Mutations at the interface between an antibody Fv and a Caldisphaera DUF424 protein

The starting design is an antibody Fv set against a DUF424 domain-containing protein from Caldisphaera, possibly a single domain of it.

Target sequence: MSYYINIINLETGEIMISMADKEIIGKKFEQRDGIVIDVDQNFYGSKLVDDEEALIYLKSADILILTGSKIVDMAIKEGIVNPDSVLEINGVKHVQVYKFAF

Starting design: VH: EVQLLESGGGLVQPGGSLRLSCAASGFTFSNNAMSWVRQAPGKGLEWVSAISDSGDRTYYADSVKGRFTISRDNSKNTLYLQMNSLRDEDTAVYYCAKIITFFGAYVFSDWGQGTLVTVSS VL: DIQMTQSPSSLSASVGDRVTITCQASQDIGYALNWYQQRPGKAPKLLIFEASLLATGVPSRFSGSGSGTDFTFTISSLQPEDIATYYCQQFVTASLTFGQGTKLEIK

Modelled complex:
């Protein structure tokens, strides 16, 4: 079990899924000028999933909020995340994906 | 330099129609989604409509659905808004805005100067 | 459409003051929130994206926080050039709705 997950069904019908690498839950990462990524367990959830189950969720969500190099690199490998959209703060990768097309 | 120039505003009676245009230059127009945003006199910004880069997907605020149609001609670098069945509450300055992706977020990167639409008896 | 409600509608503050503006979404939007500054007679300028991340070249006195439905925008030490109207704007859906705006004046 490598990833925390939270699943939120939005009132507008979208499925929003947040996932974080297990190792970084509850930590805060700060880079210059007070930019903070807070890996809050309430937001990322308390349920743990393995790589196989995480991949199913990566493919099924309308909205992804991913924190941690392991989950972000998996999403890049599967073509779900554009590497150019990834932020890296203090060695921690973060990305948000909104799959509606423009 | 990105430039967006709106035109086609004017005075119109309720129930009337207008077509707004936005001439774009300084970027590859066909690579970006575009939006109309309006601002009534003394009021805040209100999102009106958006269109995908190819024009195959369109989106409308609830207040304008069924009355307004967004379109684009990528060969002419021009965005359009056809406004039908106009109402007093449609009175506003209408802005053309460019949408970009910024680290996953959709943001309005550039705005025109606006064109005034007045709906009045 | 997702409704975005800003508070207050206007405020007046002195140079050096800490200013706080809130924005409430009518549904959970995660972190899908931007903050814009519109100076009088100017186009809106992106300040904060994804609730808390500073746009390029934005001074560090500007900050944002929150997730879900409740968001906060803060100016840590108000400067004279910060006179403007501030807007939150959600992008969790393609309906890119704005808050009604908060007009900030320097007294």
């Amino acid at each position: 079990m490598s990833y925390y997950i939270n699943i939120i069904n939005l009132e507008t019908g979208e499925i929003m899924i947040s996932m974080a690498d297990k190792e970084i839950i509850g930590k805060k990462f700060e880079q210059r000028d007070g930019i903070v990524i807070d890996v809050d367990q309430n937001f990322y959830g308390s349920k743990l999933v393995d790589d196989e189950e995480a991949l199913i969720y990566l493919k099924s969500a309308d909205i992804l909020i991913l924190t941690g190099s392991k989950i972000v690199d998996m999403a890049i490998k599967e073509g779900i995340v554009n590497p150019d959209s990834v932020l890296e703060i203090n060695g921690v990768k973060h990305v948000q994906v909104y799959k509606f097309a423009f | 330099e990105v430039q967006l120039l709106e035109s086609g505003g004017g005075l119109v009676q309720p129930g009337g129609s207008l077509r707004l245009s936005c001439a774009a230059s300084g970027f590859t127009f066909s690579n970006n989604a575009m939006s109309w945003v309006r601002q009534a006199p003394g009021k805040g910004l209100e999102w009106v409509s958006a269109i995908s880069d190819s024009g195959d997907r369109t989106y409308y605020a609830d207040s304008v659905k069924g009355r307004f149609t967004i379109s684009r001609d990528n060969s002419k670098n021009t965005l359009y808004l056809q406004m039908n069945s106009l109402r007093d509450e449609d009175t506003a300055v209408y802005y053309c805005a460019k949408i970009i992706t910024f680290f996953g977020a959709y943001v309005f990167s550039d705005w025109g100067q606006g064109t005034l639409v007045t709906v009045s008896s | 459409d997702i409704q975005m409600t800003q508070s207050p509608s206007s405020l007046s503050a002195s140079v050096g003051d800490r200013v706080t503006i809130t924005c409430q979404a009518s549904q959970d939007i995660g972190y899908a929130l931007n903050w814009y500054q519109q100076r009088p007679g100017k186009a809106p300028k992106l300040l904060i994206f994804e609730a808390s991340l500073l746009a390029t070249g934005v001074p560090s006195r500007f900050s944002g926080s929150g997730s879900g439905t409740d968001f906060t925008f803060t100016i840590s030490s108000l400067q004279p050039e910060d006179i403007a109207t501030y807007y939150c704007q959600q992008f969790v859906t393609a309906s890119l709705t704005f808050g009604q705006g908060t007009k900030l004046e320097i007294k």

Numbering is sequential along each chain, and residues without a chain label belong to the target. The target's terminal F102 lies among heavy-chain A33, A50, S52, Y59, I99 and Y106 and light-chain A94 and L96. The light chain also covers F43 and the strand residues I65, Q96 and Y98, while heavy-chain F103 rests on L87. All structures and outcomes here are computed predictions, not laboratory measurements. Each candidate is compared with the parent sequence, the best design up to that point.

1. Light-chain A32, which lies against Y98 in CDR-L1, becomes aspartate. Upon A32D, the complex is predicted to form far less readily. No reliable pose emerges; a charge probably suits this close aromatic contact poorly.

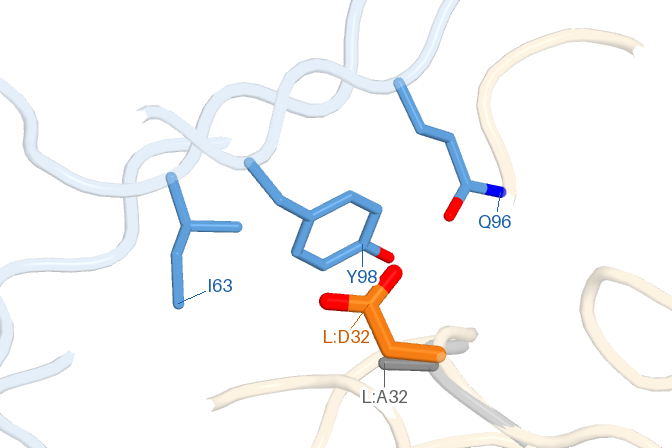
Light-chain A32D laid onto the parent pose near I63, Q96 and Y98, with the old side chain gray, the new one orange and target residues blue. The close-ups each come from a single predicted structure, whose polar contacts are dashed; the discussion ignores those that don't recur across predictions.

2. Heavy-chain A50P + light-chain G30A replaces an alanine touching F102 and a glycine grazing M16, F43 and I65. When the pair is introduced, the modelled complex is weaker. The proline keeps F102 and the new alanine meets M16 and F43, so the contacts explain little; either mutation might strain the backbone.

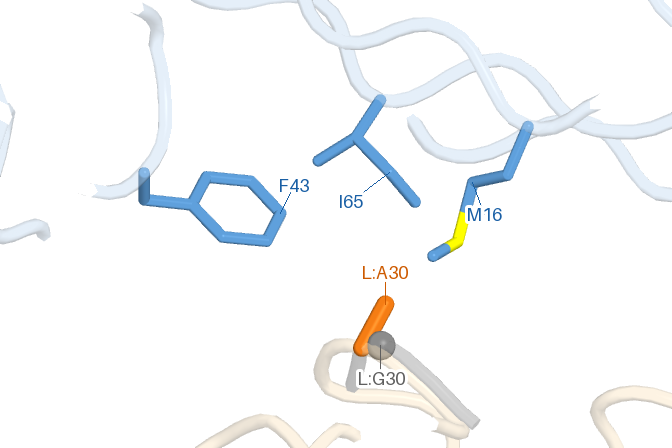
Light-chain G30A with M16, F43 and I65.

3. Light-chain A94I enlarges a CDR-L3 residue that contacts F100 and F102. Under this mutation, predicted binding is worse. The isoleucine retains only F102, and heavy-chain Y106 also leaves F100. A bulky, branched side chain may crowd the target's tail.

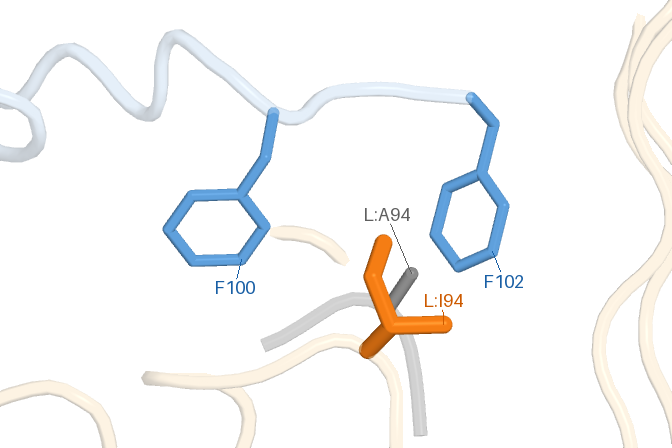
Light-chain A94I with F100 and F102.

4. Light-chain D28W replaces a CDR-L1 aspartate that only skims I8, L10 and M16. The mutation is likely beneficial for binding the target. The tryptophan lies against I8, M16 and F43, and light-chain S67 also reaches F43. A broad ring presumably covers this nonpolar patch better than a carboxylate. The candidate becomes the parent sequence.

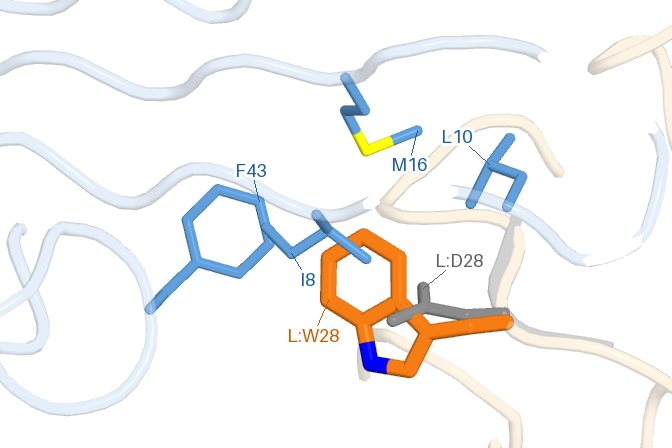
Light-chain D28W with I8, L10, M16 and F43.

5. Light-chain Y31K + A94P changes a tyrosine on F43, I65 and Q96 and the alanine on F100 and F102. Upon these mutations, the complex is expected to form far more readily. The lysine keeps only F43, and the proline touches A101 and F102. Heavy-chain R57 gains F100, while heavy-chain F103 gains V86 and a hydrogen bond from its backbone to Q96. The Fv may be seated better, though neither mutation can be credited alone. Both are carried forward.

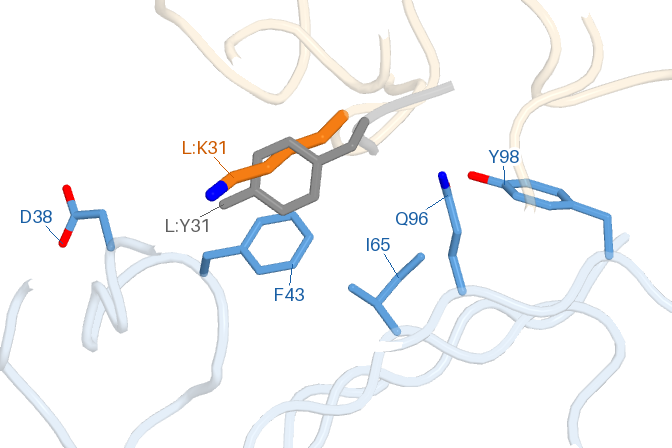
Light-chain Y31K with D38, F43, I65, Q96 and Y98.

6. Heavy-chain F103Y + light-chain F91Y adds hydroxyls to two CDR3 rings, the first on V86 and L87, the second on Q96 and Y98. When both are introduced, the predicted complex is tighter. Heavy-chain Y103 extends to S85, light-chain Y91 hydrogen-bonds to Q96, and light-chain W28 picks up L10. Tyrosine plausibly preserves the ring contacts while suiting polar neighbors. Both mutations enter the parent sequence.

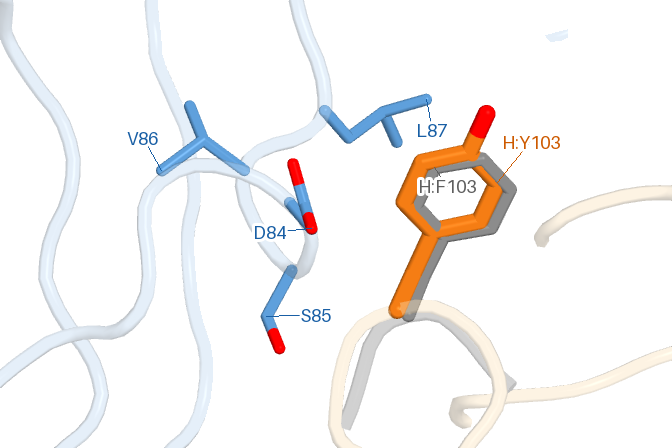
Heavy-chain F103Y with D84, S85, V86 and L87.

7. Light-chain K31I + E50S replaces the lysine on F43 and a CDR-L2 glutamate that touches Q96 and hydrogen-bonds to H94. Under this pair, computed binding is essentially unaffected. The isoleucine adds I65 and Q96 and the serine bonds to Q96, but heavy-chain Y59, Y103 and Y106 lose hydrogen bonds. Gains and losses may cancel, and the parent sequence stands.

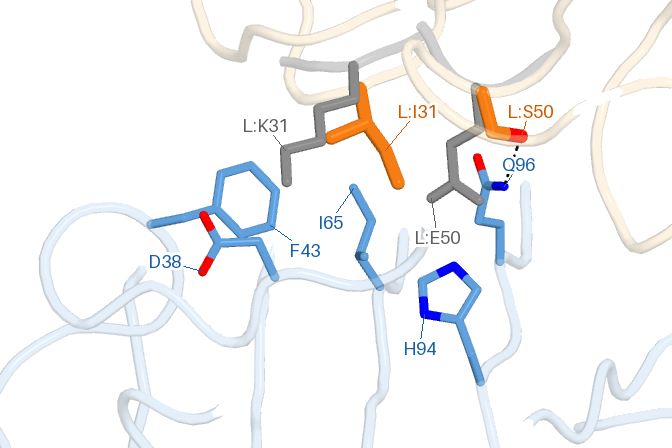
Light-chain K31I + E50S with D38, F43, I65, H94 and Q96.

8. Heavy-chain I99T + light-chain G30T alters an isoleucine against F102 and the glycine at the edge of F43. The pair is likely detrimental to binding. Light-chain T30 reaches M16 and hydrogen-bonds to Y98, but heavy-chain T99 scarcely meets F102. Thinner nonpolar cover of F102 could be responsible, as could the loss of the glycine.

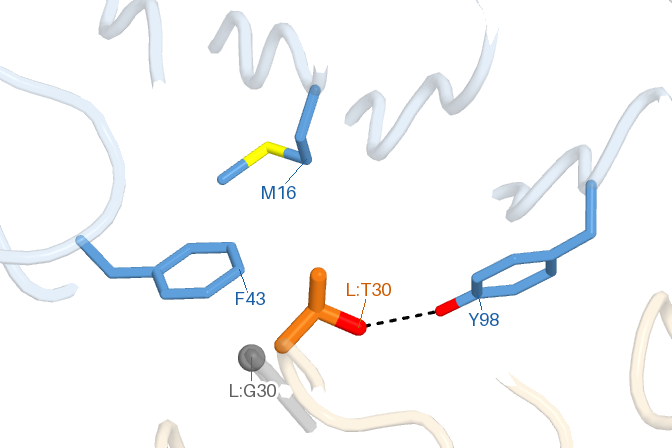
Light-chain G30T with M16, F43 and Y98.

9. Heavy-chain Y103I exchanges the ring that spans S85, V86 and L87. Upon this mutation, the modelled complex forms less readily. The backbone hydrogen bond to Q96 survives, but all those side-chain contacts vanish, suggesting that isoleucine lacks the necessary reach.

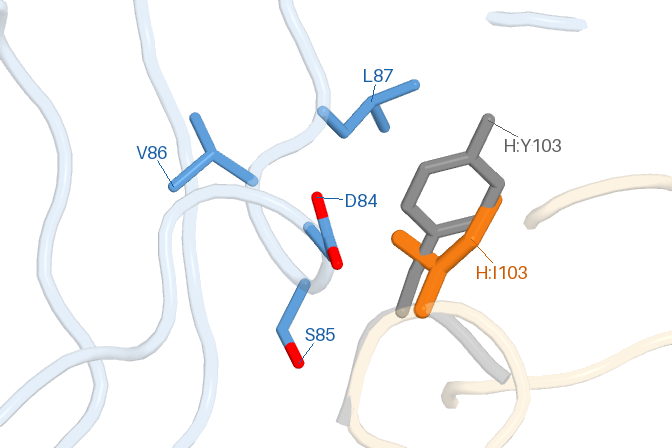
Heavy-chain Y103I with D84, S85, V86 and L87.

10. Heavy-chain Y103M + light-chain Y91G replaces both the tyrosine on S85 to L87 and the tyrosine on Q96 and Y98. When they are introduced, the predicted complex is far weaker. It has no dependable pose, probably because two neighboring aromatic supports are removed together.

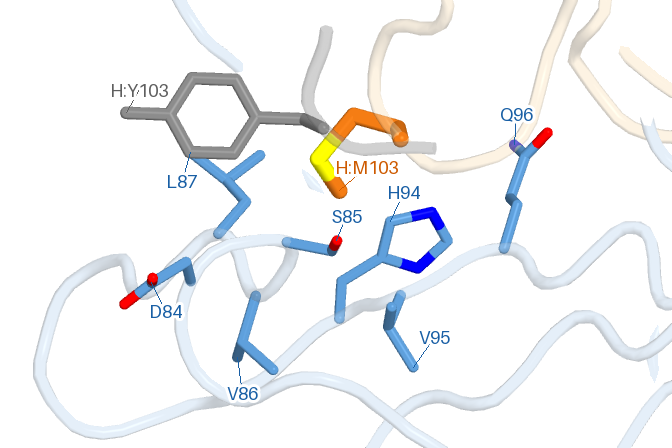
Heavy-chain Y103M with S85, V86, L87 and Q96 among the surrounding target residues.

11. Heavy-chain Y103F + light-chain E50H removes the hydroxyl from the ring on S85 to L87 and changes the glutamate on H94 and Q96. Under these mutations, binding is expected to be worse. The histidine bonds to both H94 and Q96 and touches I65, yet the phenylalanine loses S85, and heavy-chain R57 loses its bond to the F100 backbone. The hydroxyl may matter, but so may the glutamate's charge.

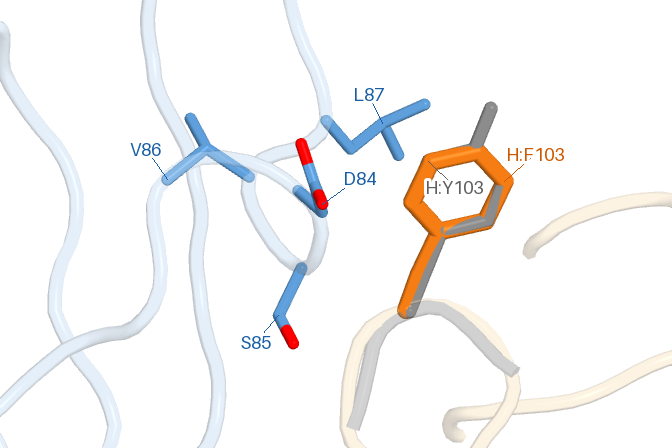
Heavy-chain Y103F with D84, S85, V86 and L87.

12. Light-chain P94S replaces the proline against A101 and F102. Relative to the parent sequence, it is likely neutral for binding and is not retained. The serine touches only F102, so proline's rigidity and its A101 contact both appear dispensable.

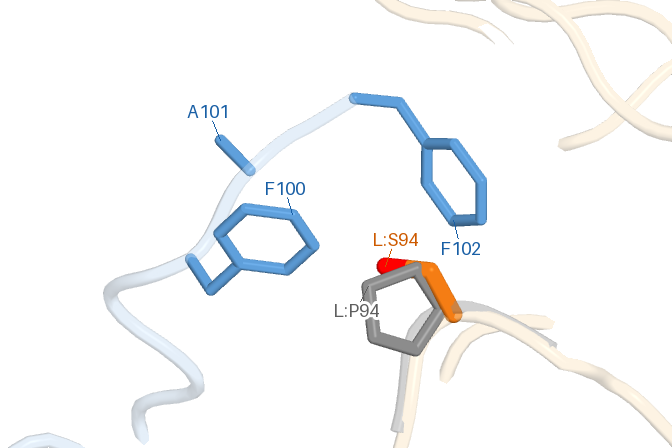
Light-chain P94S with F100, A101 and F102.

13. Heavy-chain S52N + light-chain P94E changes a serine on F102 and the same proline. Upon this pair, the complex is predicted to form about as readily, and the parent sequence stays. Both new residues contact F102. These positions may be exposed enough to accept polar or charged groups.

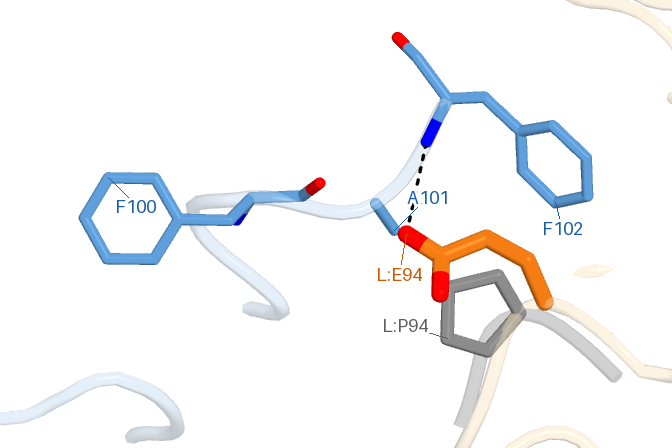
Light-chain P94E with F100, A101 and F102.

14. Heavy-chain A105L + light-chain L53W enlarges an alanine that brushes Q96 and a leucine loosely adjoining I35, V36 and L87. When both are introduced, the computed complex is much weaker. The tryptophan contacts I35 and L87, but the new leucine gains nothing. Heavy-chain Y103 loses its backbone bond to Q96, and light-chain W28 loses L10, so the added bulk may displace the Fv.

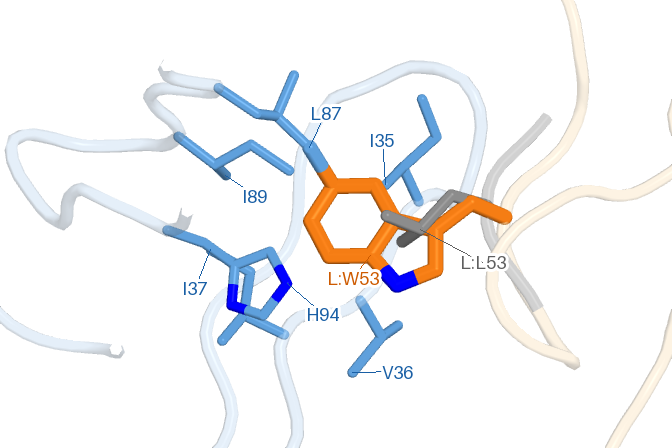
Light-chain L53W with I35, V36, I37, L87, I89 and H94.

15. Heavy-chain Y106K replaces a CDR-H3 tyrosine that touches Y98, A101 and F102 and hydrogen-bonds to the Y98 backbone. Under this mutation, predicted binding is about the same, leaving the parent sequence in place. The lysine lies along F100 and F102, where its long aliphatic stem may substitute for the ring.

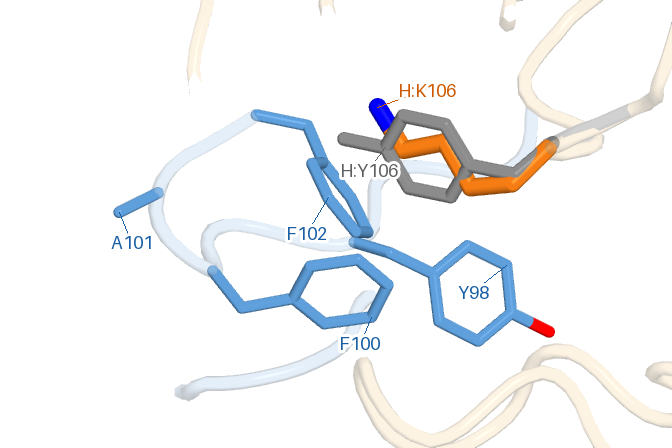
Heavy-chain Y106K with Y98, F100, A101 and F102.

16. Heavy-chain I99L swaps the isoleucine against F102 for its isomer. The mutation is likely neutral for binding and is not adopted. Leucine maintains the contact, suggesting that nonpolar bulk matters more here than exact branching.

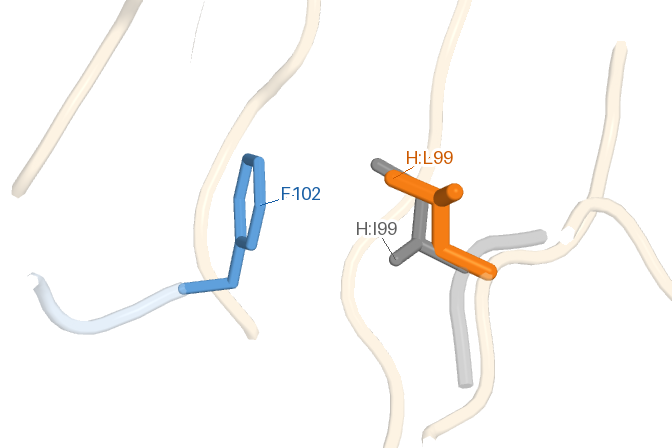
Heavy-chain I99L with F102.

17. Light-chain Y91T shortens the residue that lies on Q96 and Y98 and hydrogen-bonds to Q96. Upon this mutation, the modelled complex forms far less readily. The threonine only grazes Y98 and F100, and heavy-chain R57, Y103 and Y106 lose hydrogen bonds. The ring seems to support the surrounding interface in a way that a short hydroxyl-bearing side chain cannot.

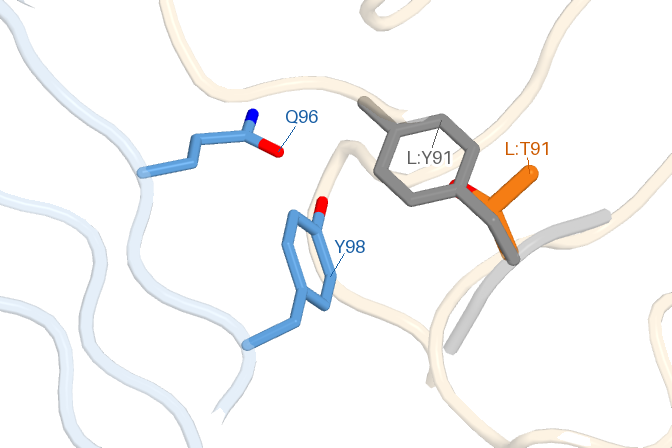
Light-chain Y91T with Q96 and Y98.

18. Heavy-chain G104A + light-chain Y91R changes a glycine lightly touching S85, Q96 and Y98, and the tyrosine on Q96 and Y98. When the pair is introduced, the predicted complex is far weaker. No convincing pose is found. Losing the ring is a sufficient probable cause, although the added methyl may also crowd the site.

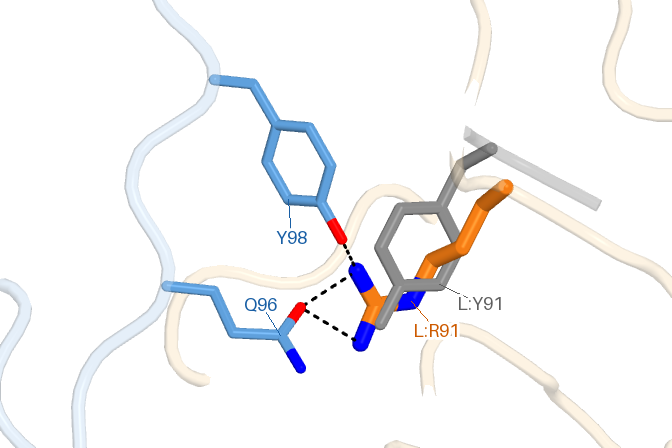
Light-chain Y91R with Q96 and Y98.

The best design overall is candidate 6, which carries heavy-chain F103Y and light-chain D28W + Y31K + F91Y + A94P. It is predicted to bind far better than the starting design, with a confidently modelled interface.

Final design: VH: EVQLLESGGGLVQPGGSLRLSCAASGFTFSNNAMSWVRQAPGKGLEWVSAISDSGDRTYYADSVKGRFTISRDNSKNTLYLQMNSLRDEDTAVYYCAKIITFYGAYVFSDWGQGTLVTVSS VL: DIQMTQSPSSLSASVGDRVTITCQASQWIGKALNWYQQRPGKAPKLLIFEASLLATGVPSRFSGSGSGTDFTFTISSLQPEDIATYYCQQYVTPSLTFGQGTKLEIK

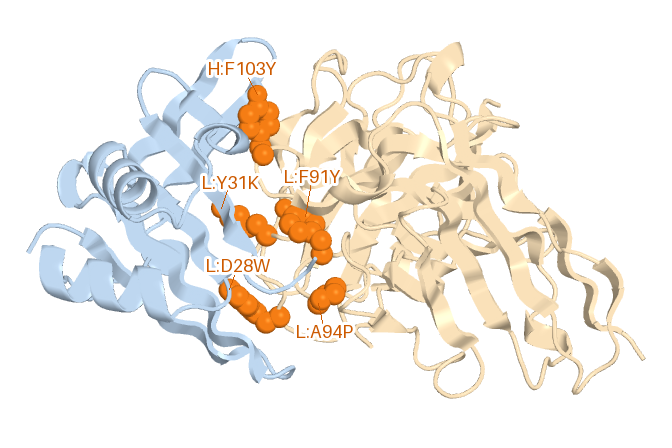
The final complex, with the target pale blue, the binder pale orange and side chains that differ from the start as orange spheres.

The predictions favor aromatic side chains at three sites: tryptophan at light-chain 28 over I8, L10, M16 and F43; tyrosine at light-chain 91 against Q96 and Y98; and tyrosine at heavy-chain 103 along S85 to L87, with its backbone bonded to Q96. The target's F102 appears to want a nonpolar enclosure, including isoleucine or leucine at heavy-chain 99. Heavy-chain 106 accepts lysine, and light-chain 94 accepts proline, serine or, in a paired change, glutamate.

They disfavor aspartate at light-chain 32, isoleucine at light-chain 94, and loss of the ring at light-chain 91 or heavy-chain 103. Replacing the glycines at light-chain 30 and heavy-chain 104, or enlarging heavy-chain 105 and light-chain 53, also looks unfavorable, although these mutations occur only in pairs. Additional local contacts do not by themselves improve predicted binding.